The starting design was a 118-residue nanobody directed at an AfsR/SARP family transcriptional regulator from an unclassified Streptomyces, of which the sequence shown may be a single domain.

Target: MEHEESLRFEILGPLRATLGPSELDLGFPQQRALLALLLVRAGRPVPAGEIVAVLSSEGAAPSAMNVVRRYVGSLRRLLEPGLPPRAPGRRLSRGADGYRLEAAEDEVDSAQIQGSDQAGQA

Starting nanobody: QVQLQESGGGLVQAGGSLRLSCAASGTIGSIGDAGWYRQAPGKERELVAGIYDGGFTSYADSVKSRFTISRDNAKNTVYLQMNSLKPEDTAVYYCAAMLDDETGVRYWGQGTQVTVSS

Here is the predicted structure of the unmutated complex.
Amino acid sequence: MEHEESLRFEILGPLRATLGPSELDLGFPQQRALLALLLVRAGRPVPAGEIVAVLSSEGAAPSAMNVVRRYVGSLRRLLEPGLPPRAPGRRLSRGADGYRLEAAEDEVDSAQIQGSDQAGQA
Amino acid sequence: QVQLQESGGGLVQAGGSLRLSCAASGTIGSIGDAGWYRQAPGKERELVAGIYDGGFTSYADSVKSRFTISRDNAKNTVYLQMNSLKPEDTAVYYCAAMLDDETGVRYWGQGTQVTVSS
Repeated sequence: MEHEESLRFEILGPLRATLGPSELDLGFPQQRALLALLLVRAGRPVPAGEIVAVLSSEGAAPSAMNVVRRYVGSLRRLLEPGLPPRAPGRRLSRGADGYRLEAAEDEVDSAQIQGSDQAGQA
Repeated sequence: QVQLQESGGGLVQAGGSLRLSCAASGTIGSIGDAGWYRQAPGKERELVAGIYDGGFTSYADSVKSRFTISRDNAKNTVYLQMNSLKPEDTAVYYCAAMLDDETGVRYWGQGTQVTVSS
């Protein structure tokens, strides 16, 4: 009776995330803004400068890179429970071009709406 | 070993005031971002006020202009001044805080009961 916990995101209405049966506490507004940005860009890097700009536009203090890393760390703990301390996330990774969140089409409500367009026989 | 200790809850009549305190202790440095959540019976926990780097604050619409969040960095303490209290404010109030570092750990207090009677 072992089951992998499934991660689901809803971005078409209020931002929500669930892991298996549990709704995740998405934390302070800056963390919610960061998650939303990463989900809109799922699979593509978001440069750190763009993250700082988004966090500033939410009415929060302009963020230094240590604040960005704080919220990335918080999201990693939230989305990937059991990740070893300081391990790079498999879902939320850092590269030379910024931070990237891996979310499959069936994990995000907007991706399901934009899903396959059936060309050919109908 | 960070510990957040709430205090200042209790029973108050509608229209009254309370001031909640959340003091951080342990071997760890200063509070960074912090906020107050509340949870009434049968309801989800909701963020009612937050205070962030640079001194920015946020408030839930239901408490705007009545509640004020503040901090005293010398005492490593966050406060919630609650004025014009209503029975709808009755809840357990929880402090949550992240340290001014890069760990991303959000710590929680044990909660303090606020009961507003009519």

Residues are numbered sequentially along each chain, not by an antibody scheme. All structures and effects on binding were computed, not measured.

The nanobody gathered D33 (CDR1), L47 (framework), Y52 (CDR2), and M98 and R106 (CDR3) around F28, a loop residue of the target. CDR3 also ran along a target helix, making backbone hydrogen bonds to R70, S74 and R77. The binder's D33, D53 and D100 formed salt bridges with target R70, its E102 with R69, and its R106 with D25.

## Trial 1: R106Q

The binder's R106 paired with target D25 and packed against F28. With glutamine there, predicted affinity fell. Q106 only grazed F28, and the shorter, neutral side chain could not form the salt bridge, which likely explains the drop.

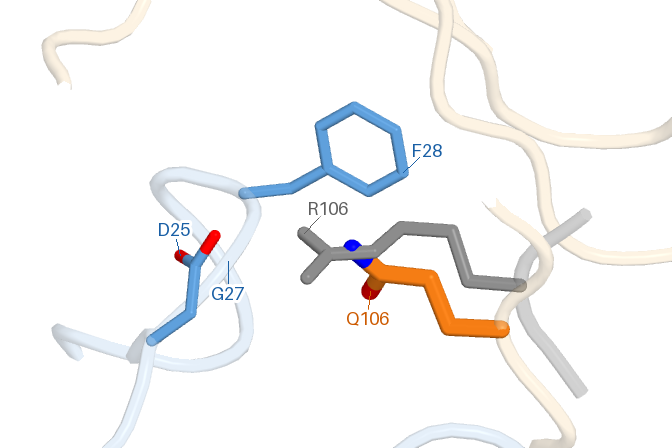
R106Q beside target D25, G27 and F28, with the old side chain gray, the new one orange and target residues blue. The close-ups each come from a single predicted structure, whose polar contacts are dashed; a bond that most other predictions lack is treated as absent in the text.

## Trial 2: D101Q/T103D

In CDR3, D101 and T103 made backbone hydrogen bonds to target R70 and R77, respectively. Changing both was predicted to be harmful. The two bonds disappeared, leaving Q101 brushing target R86 and D103 brushing G73 and R77. Placing an acid near R77 produced no salt bridge, though neither change could be blamed individually.

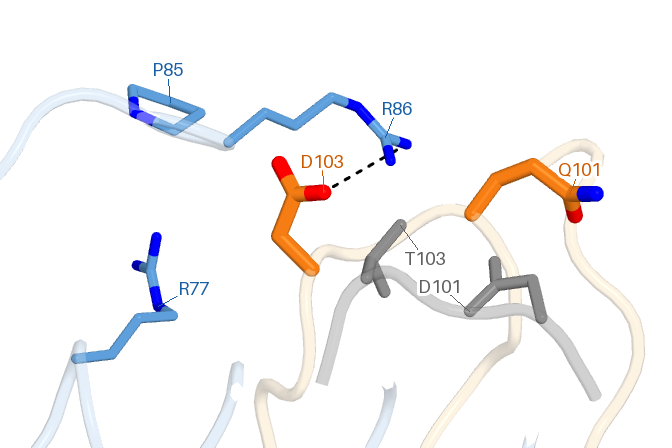
T103D and D101Q with target R77, P85 and R86.

## Trial 3: G54A/L99T

G54 in CDR2 had no lasting target contact, while L99 in CDR3 made a backbone hydrogen bond to target R70. Predicted affinity rose, and G54A/L99T became the incumbent. A54 still made no consistent contact and T99 scarcely reached R70. The binder's R106 gained packing on target G27, but D100 and D101 lost their bonds to R70, so the contacts did not readily explain the gain.

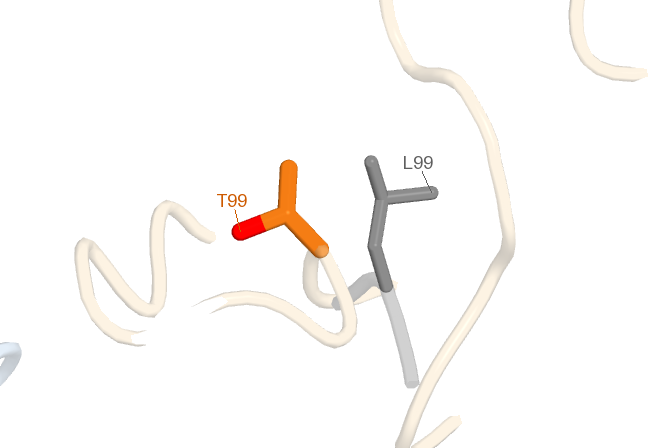
L99T, with no target residue near enough to be drawn.

## Trial 4: D53A/G104K

The binder's D53 packed against target V67 and paired with R70, and its G104 made a backbone hydrogen bond to S74. This pair of changes was predicted to be damaging. The pose shifted: A53 kept V67 but lost the salt bridge, and K104 made only glancing contacts, without the S74 bond. Either the missing charge or a long side chain beside the helix could have been responsible.

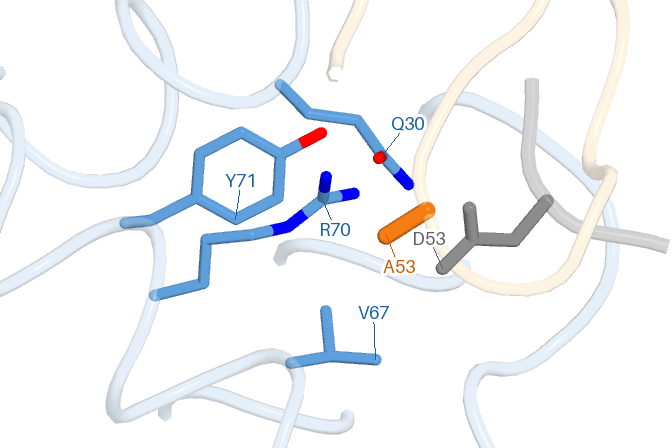
D53A with target Q30, V67, R70 and Y71.

## Trial 5: D33G/A34Q/A96L

D33 in CDR1 paired with target R70, hydrogen-bonded to Y71 and packed against F28 and Y71. Its neighbour A34 grazed F28, and A96 in CDR3 rested against that ring. Predicted affinity fell sharply, and the complex could not be modelled with confidence. Removing the aspartate and crowding F28 were both plausible causes.

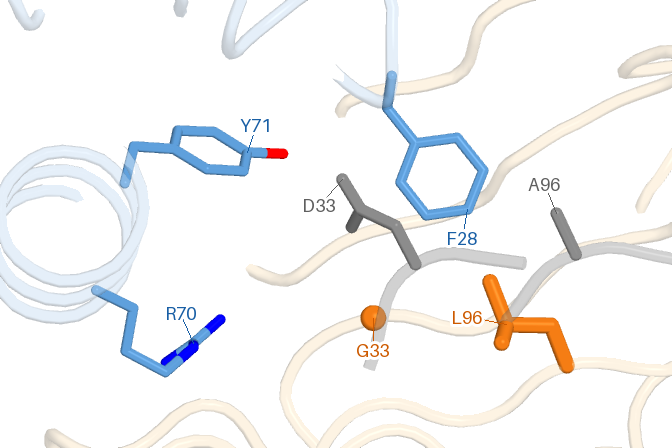
D33G and A96L with target F28, R70 and Y71.

## Trial 6: A34V/Y52F/T99S

The binder's A34 and T99 lightly touched target F28 and R70, respectively, and Y52 packed against F28. Although chemically modest, the three changes together were predicted to be very harmful. V34 and S99 kept their faint contacts, and F52 lay against F28 and Q30. However, the pose moved and CDR3 lost its backbone bonds to target S74 and R77, which may account for the fall.

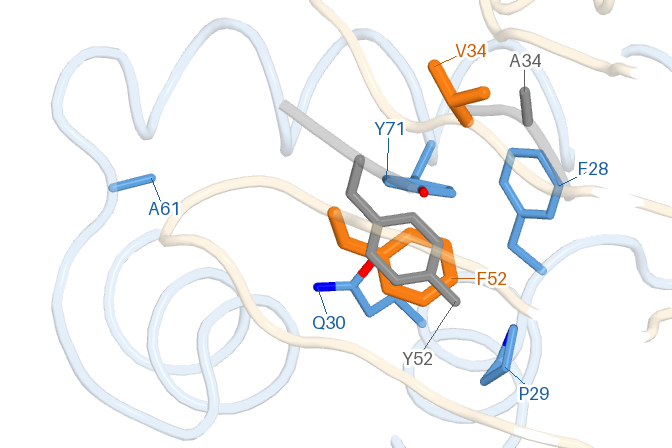
Y52F and A34V with target F28, P29, Q30, A61 and Y71.

## Trial 7: D33A/G104S

The binder's D33 linked target F28, R70 and Y71, while G104 bonded through its backbone to S74. The result was a steep fall in predicted affinity, with no reliable placement of the nanobody. Alanine cannot make the aspartate's side-chain bonds, but serine at 104 may also have contributed.

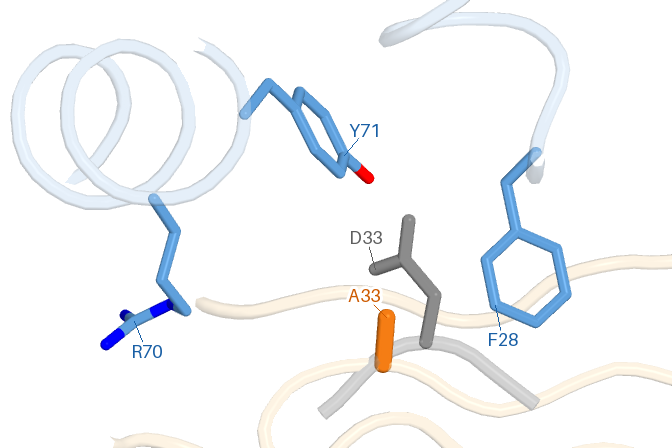
D33A with target F28, R70 and Y71.

## Trial 8: D33F

Here the binder's D33, the partner of target R70, Y71 and F28, was changed alone. Phenylalanine was predicted to be severely damaging, and no trustworthy pose emerged. Even between two aromatic target residues, a ring apparently could not stand in for a compact carboxylate that accepts a hydrogen bond and balances an arginine.

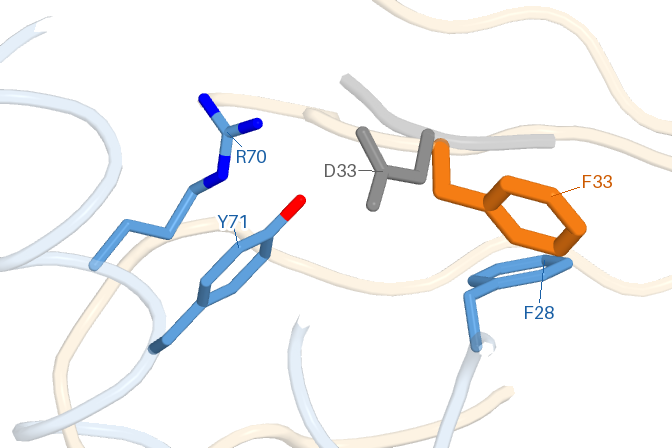
D33F laid onto the earlier design's pose, with target F28, R70 and Y71.

## Trial 9: F56W/M98F

In the incumbent, F56 of CDR2 had no stable target contact, and M98 of CDR3 packed against target F28, R70 and Y71. Enlarging both lowered predicted affinity greatly and left the binding mode uncertain. A rigid ring may not have fitted where flexible methionine did, although the tryptophan could not be ruled out.

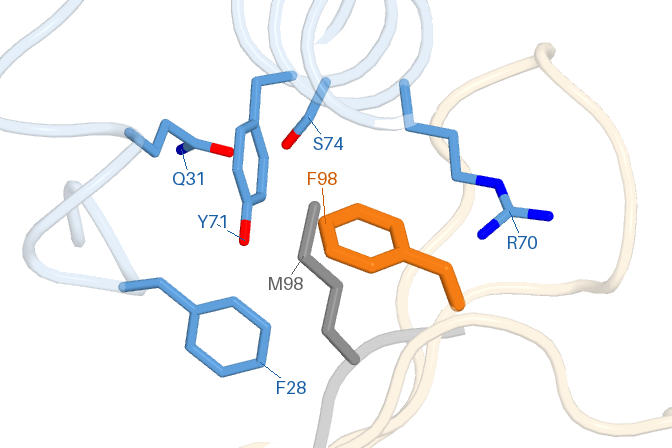
M98F with target F28, Q31, R70, Y71 and S74.

## Trial 10: G35L/A96T

Two small binder residues bordered target F28: G35 touched it faintly and A96 packed against it. Their replacement was predicted to be highly damaging, and the nanobody could not be placed confidently. The larger side chains probably took up room that the target's ring needed.

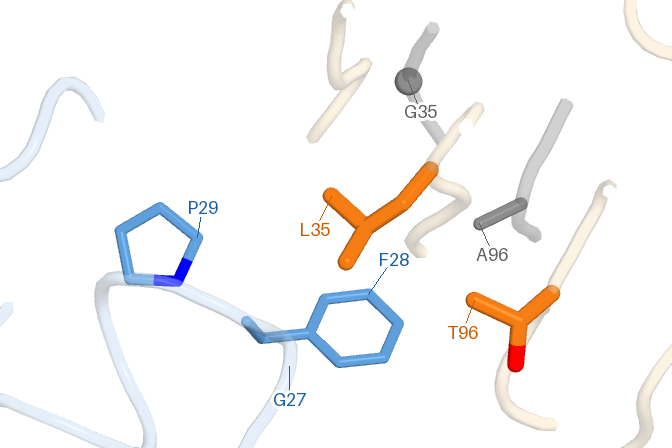
G35L and A96T with target G27, F28 and P29.

## Trial 11: T103L

T103 in CDR3 made a backbone hydrogen bond to target R77. Leucine was predicted to be helpful and was carried forward into the new incumbent. L103 lost that bond and only skimmed target G73, S74 and R77. Elsewhere, the binder's D100 regained its salt bridge with R70 and R106 packed against D25, so the benefit may have come indirectly, from how CDR3 settled.

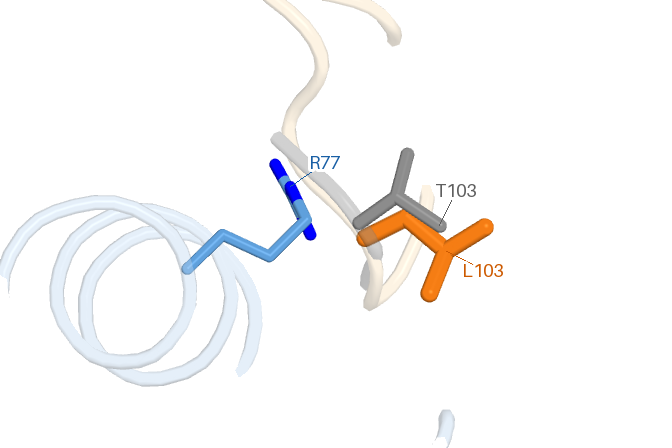
T103L with target R77.

## Trial 12: A54H/R106M

The binder's A54 now rested on target P62, while R106 lay along D25, G27 and F28 and paired with D25. Predicted affinity dropped a long way with these changes. H54 packed against target A61, M106 kept only F28, and the binder's W108 lost a hydrogen bond to D25. As in trial 1, losing the positive charge opposite D25 was a likely cause.

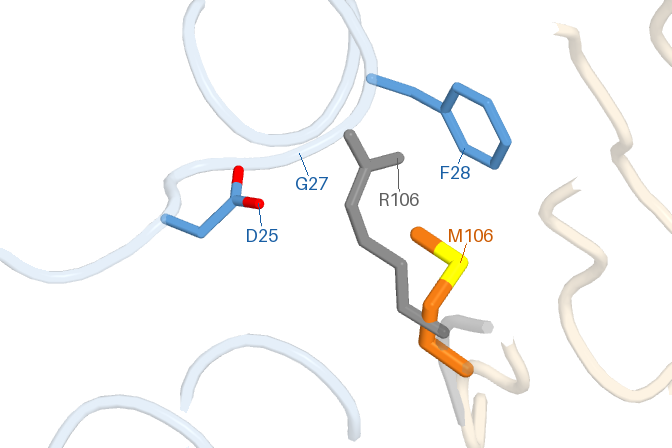
R106M with target D25, G27 and F28.

## Trial 13: F56Y/R106M

F56 in CDR2 packed against target S57, and R106 held the target loop at D25, G27 and F28. This combination was also predicted to be very harmful. Y56 lay against target G59, while M106 again retained only F28 and the bond from binder W108 to D25 vanished. Similar losses with two different accompanying changes pointed to R106M: methionine supplies packing but no charge.

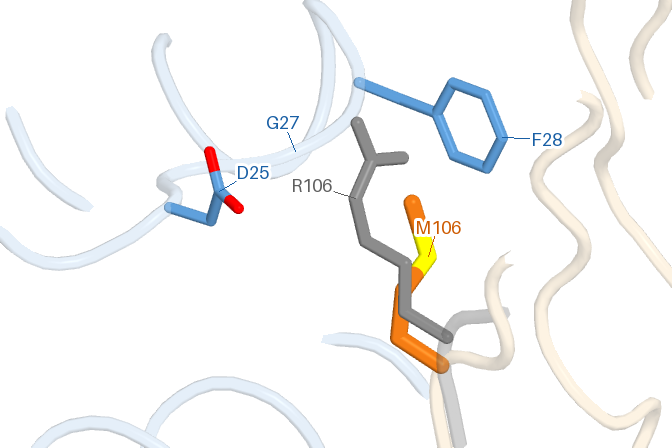
R106M, made here with F56Y, beside target D25, G27 and F28.

## Trial 14: A54V/L103W

The binder's A54 sat against target P62, and L103 loosely touched G73, S74 and R77. With larger residues at both sites, predicted affinity fell. V54 grazed target Q30, L55 and V67 in place of P62, while W103 restored the backbone bond to R77 and packed against P85. These contacts offered no clear explanation, but suggested that the R77 bond was not decisive.

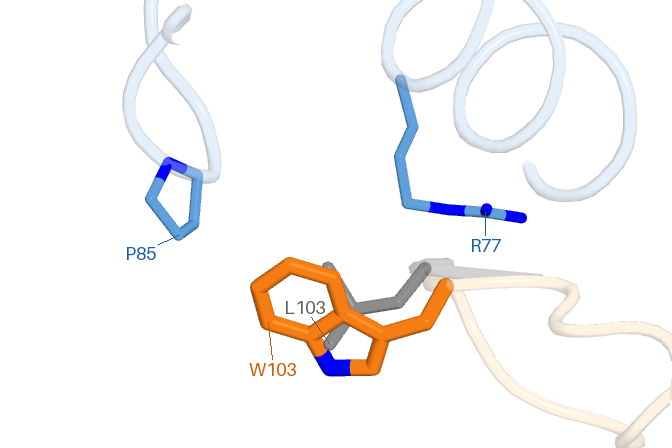
L103W with target R77 and P85.

## Trial 15: G32A/D100R/E102Q

G32 in CDR1 brushed target R70. In CDR3, D100 formed a salt bridge with R70, and E102 lightly touched R69, R70 and G73. The three changes were predicted to be advantageous, and this design became the incumbent.

A32 packed against R70, Q102 had no consistent contact, and R100 put a like charge near R70. The binder's A96 and M98 gained packing on target F28 and L103 on G73, while L47 left F28 and M98 left R70 and Y71. The new packing may have outweighed the unfavorable charge, but no single change could be credited.

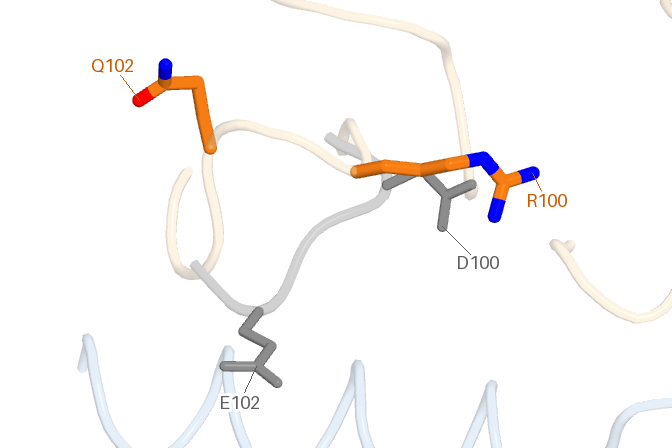
E102Q and D100R, with the old binder laid onto the new pose and no target residue near enough to be drawn.

## Trial 16: D33S

The binder's D33 still engaged target F28, R70 and Y71. Serine alone caused a large fall in predicted affinity and left no dependable pose. Being small and polar was apparently not enough, since serine lacks both the charge and the reach of aspartate.

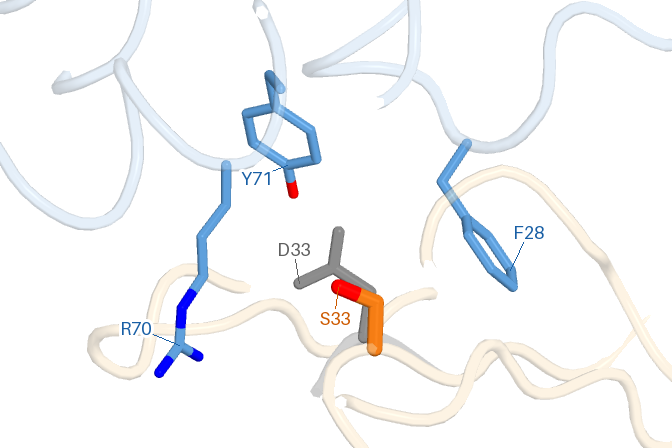
D33S with target F28, R70 and Y71.

## The resulting design

The best design was that of trial 15, carrying G32A/G54A/L99T/D100R/E102Q/T103L. Its predicted affinity was far above that of the start, and its interface was modelled with confidence.

Final nanobody: QVQLQESGGGLVQAGGSLRLSCAASGTIGSIADAGWYRQAPGKERELVAGIYDAGFTSYADSVKSRFTISRDNAKNTVYLQMNSLKPEDTAVYYCAAMTRDQLGVRYWGQGTQVTVSS

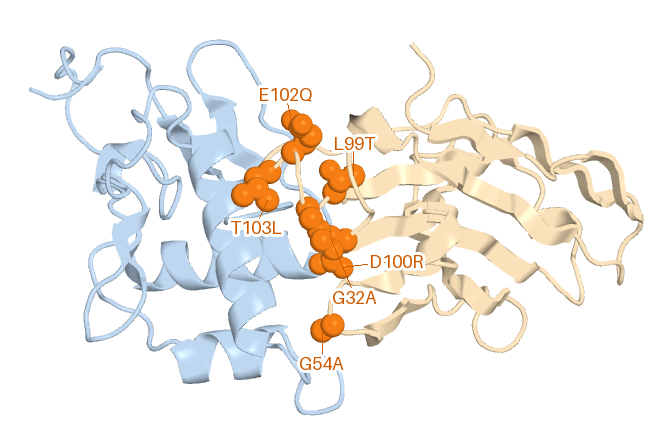
The whole final complex, with the target pale blue, the binder pale orange and the side chains that differ from the start as orange spheres.

The predictions favored two charged anchors on the binder. One was aspartate at 33, pairing with target R70 and hydrogen-bonding to Y71. The other was arginine at 106, pairing with target D25 and lying along G27 and F28. Every variant that replaced either was predicted to bind less well.

Between the anchors, target F28 packed against the binder's Y37, Y52, A96 and M98. The predictions favored leaving it room, with small residues at 34, 35 and 96 and flexible methionine at 98. They also favored keeping the binder's D53 opposite R70 and G104 against S74, although all these positions were tested only in combination.

Leucine at binder position 103 was the only change predicted to help on its own. The acids at 100 and 102 and several CDR3 backbone bonds appeared dispensable. The changes to avoid, on these predictions, were neutralizing either anchor and adding bulk around target F28.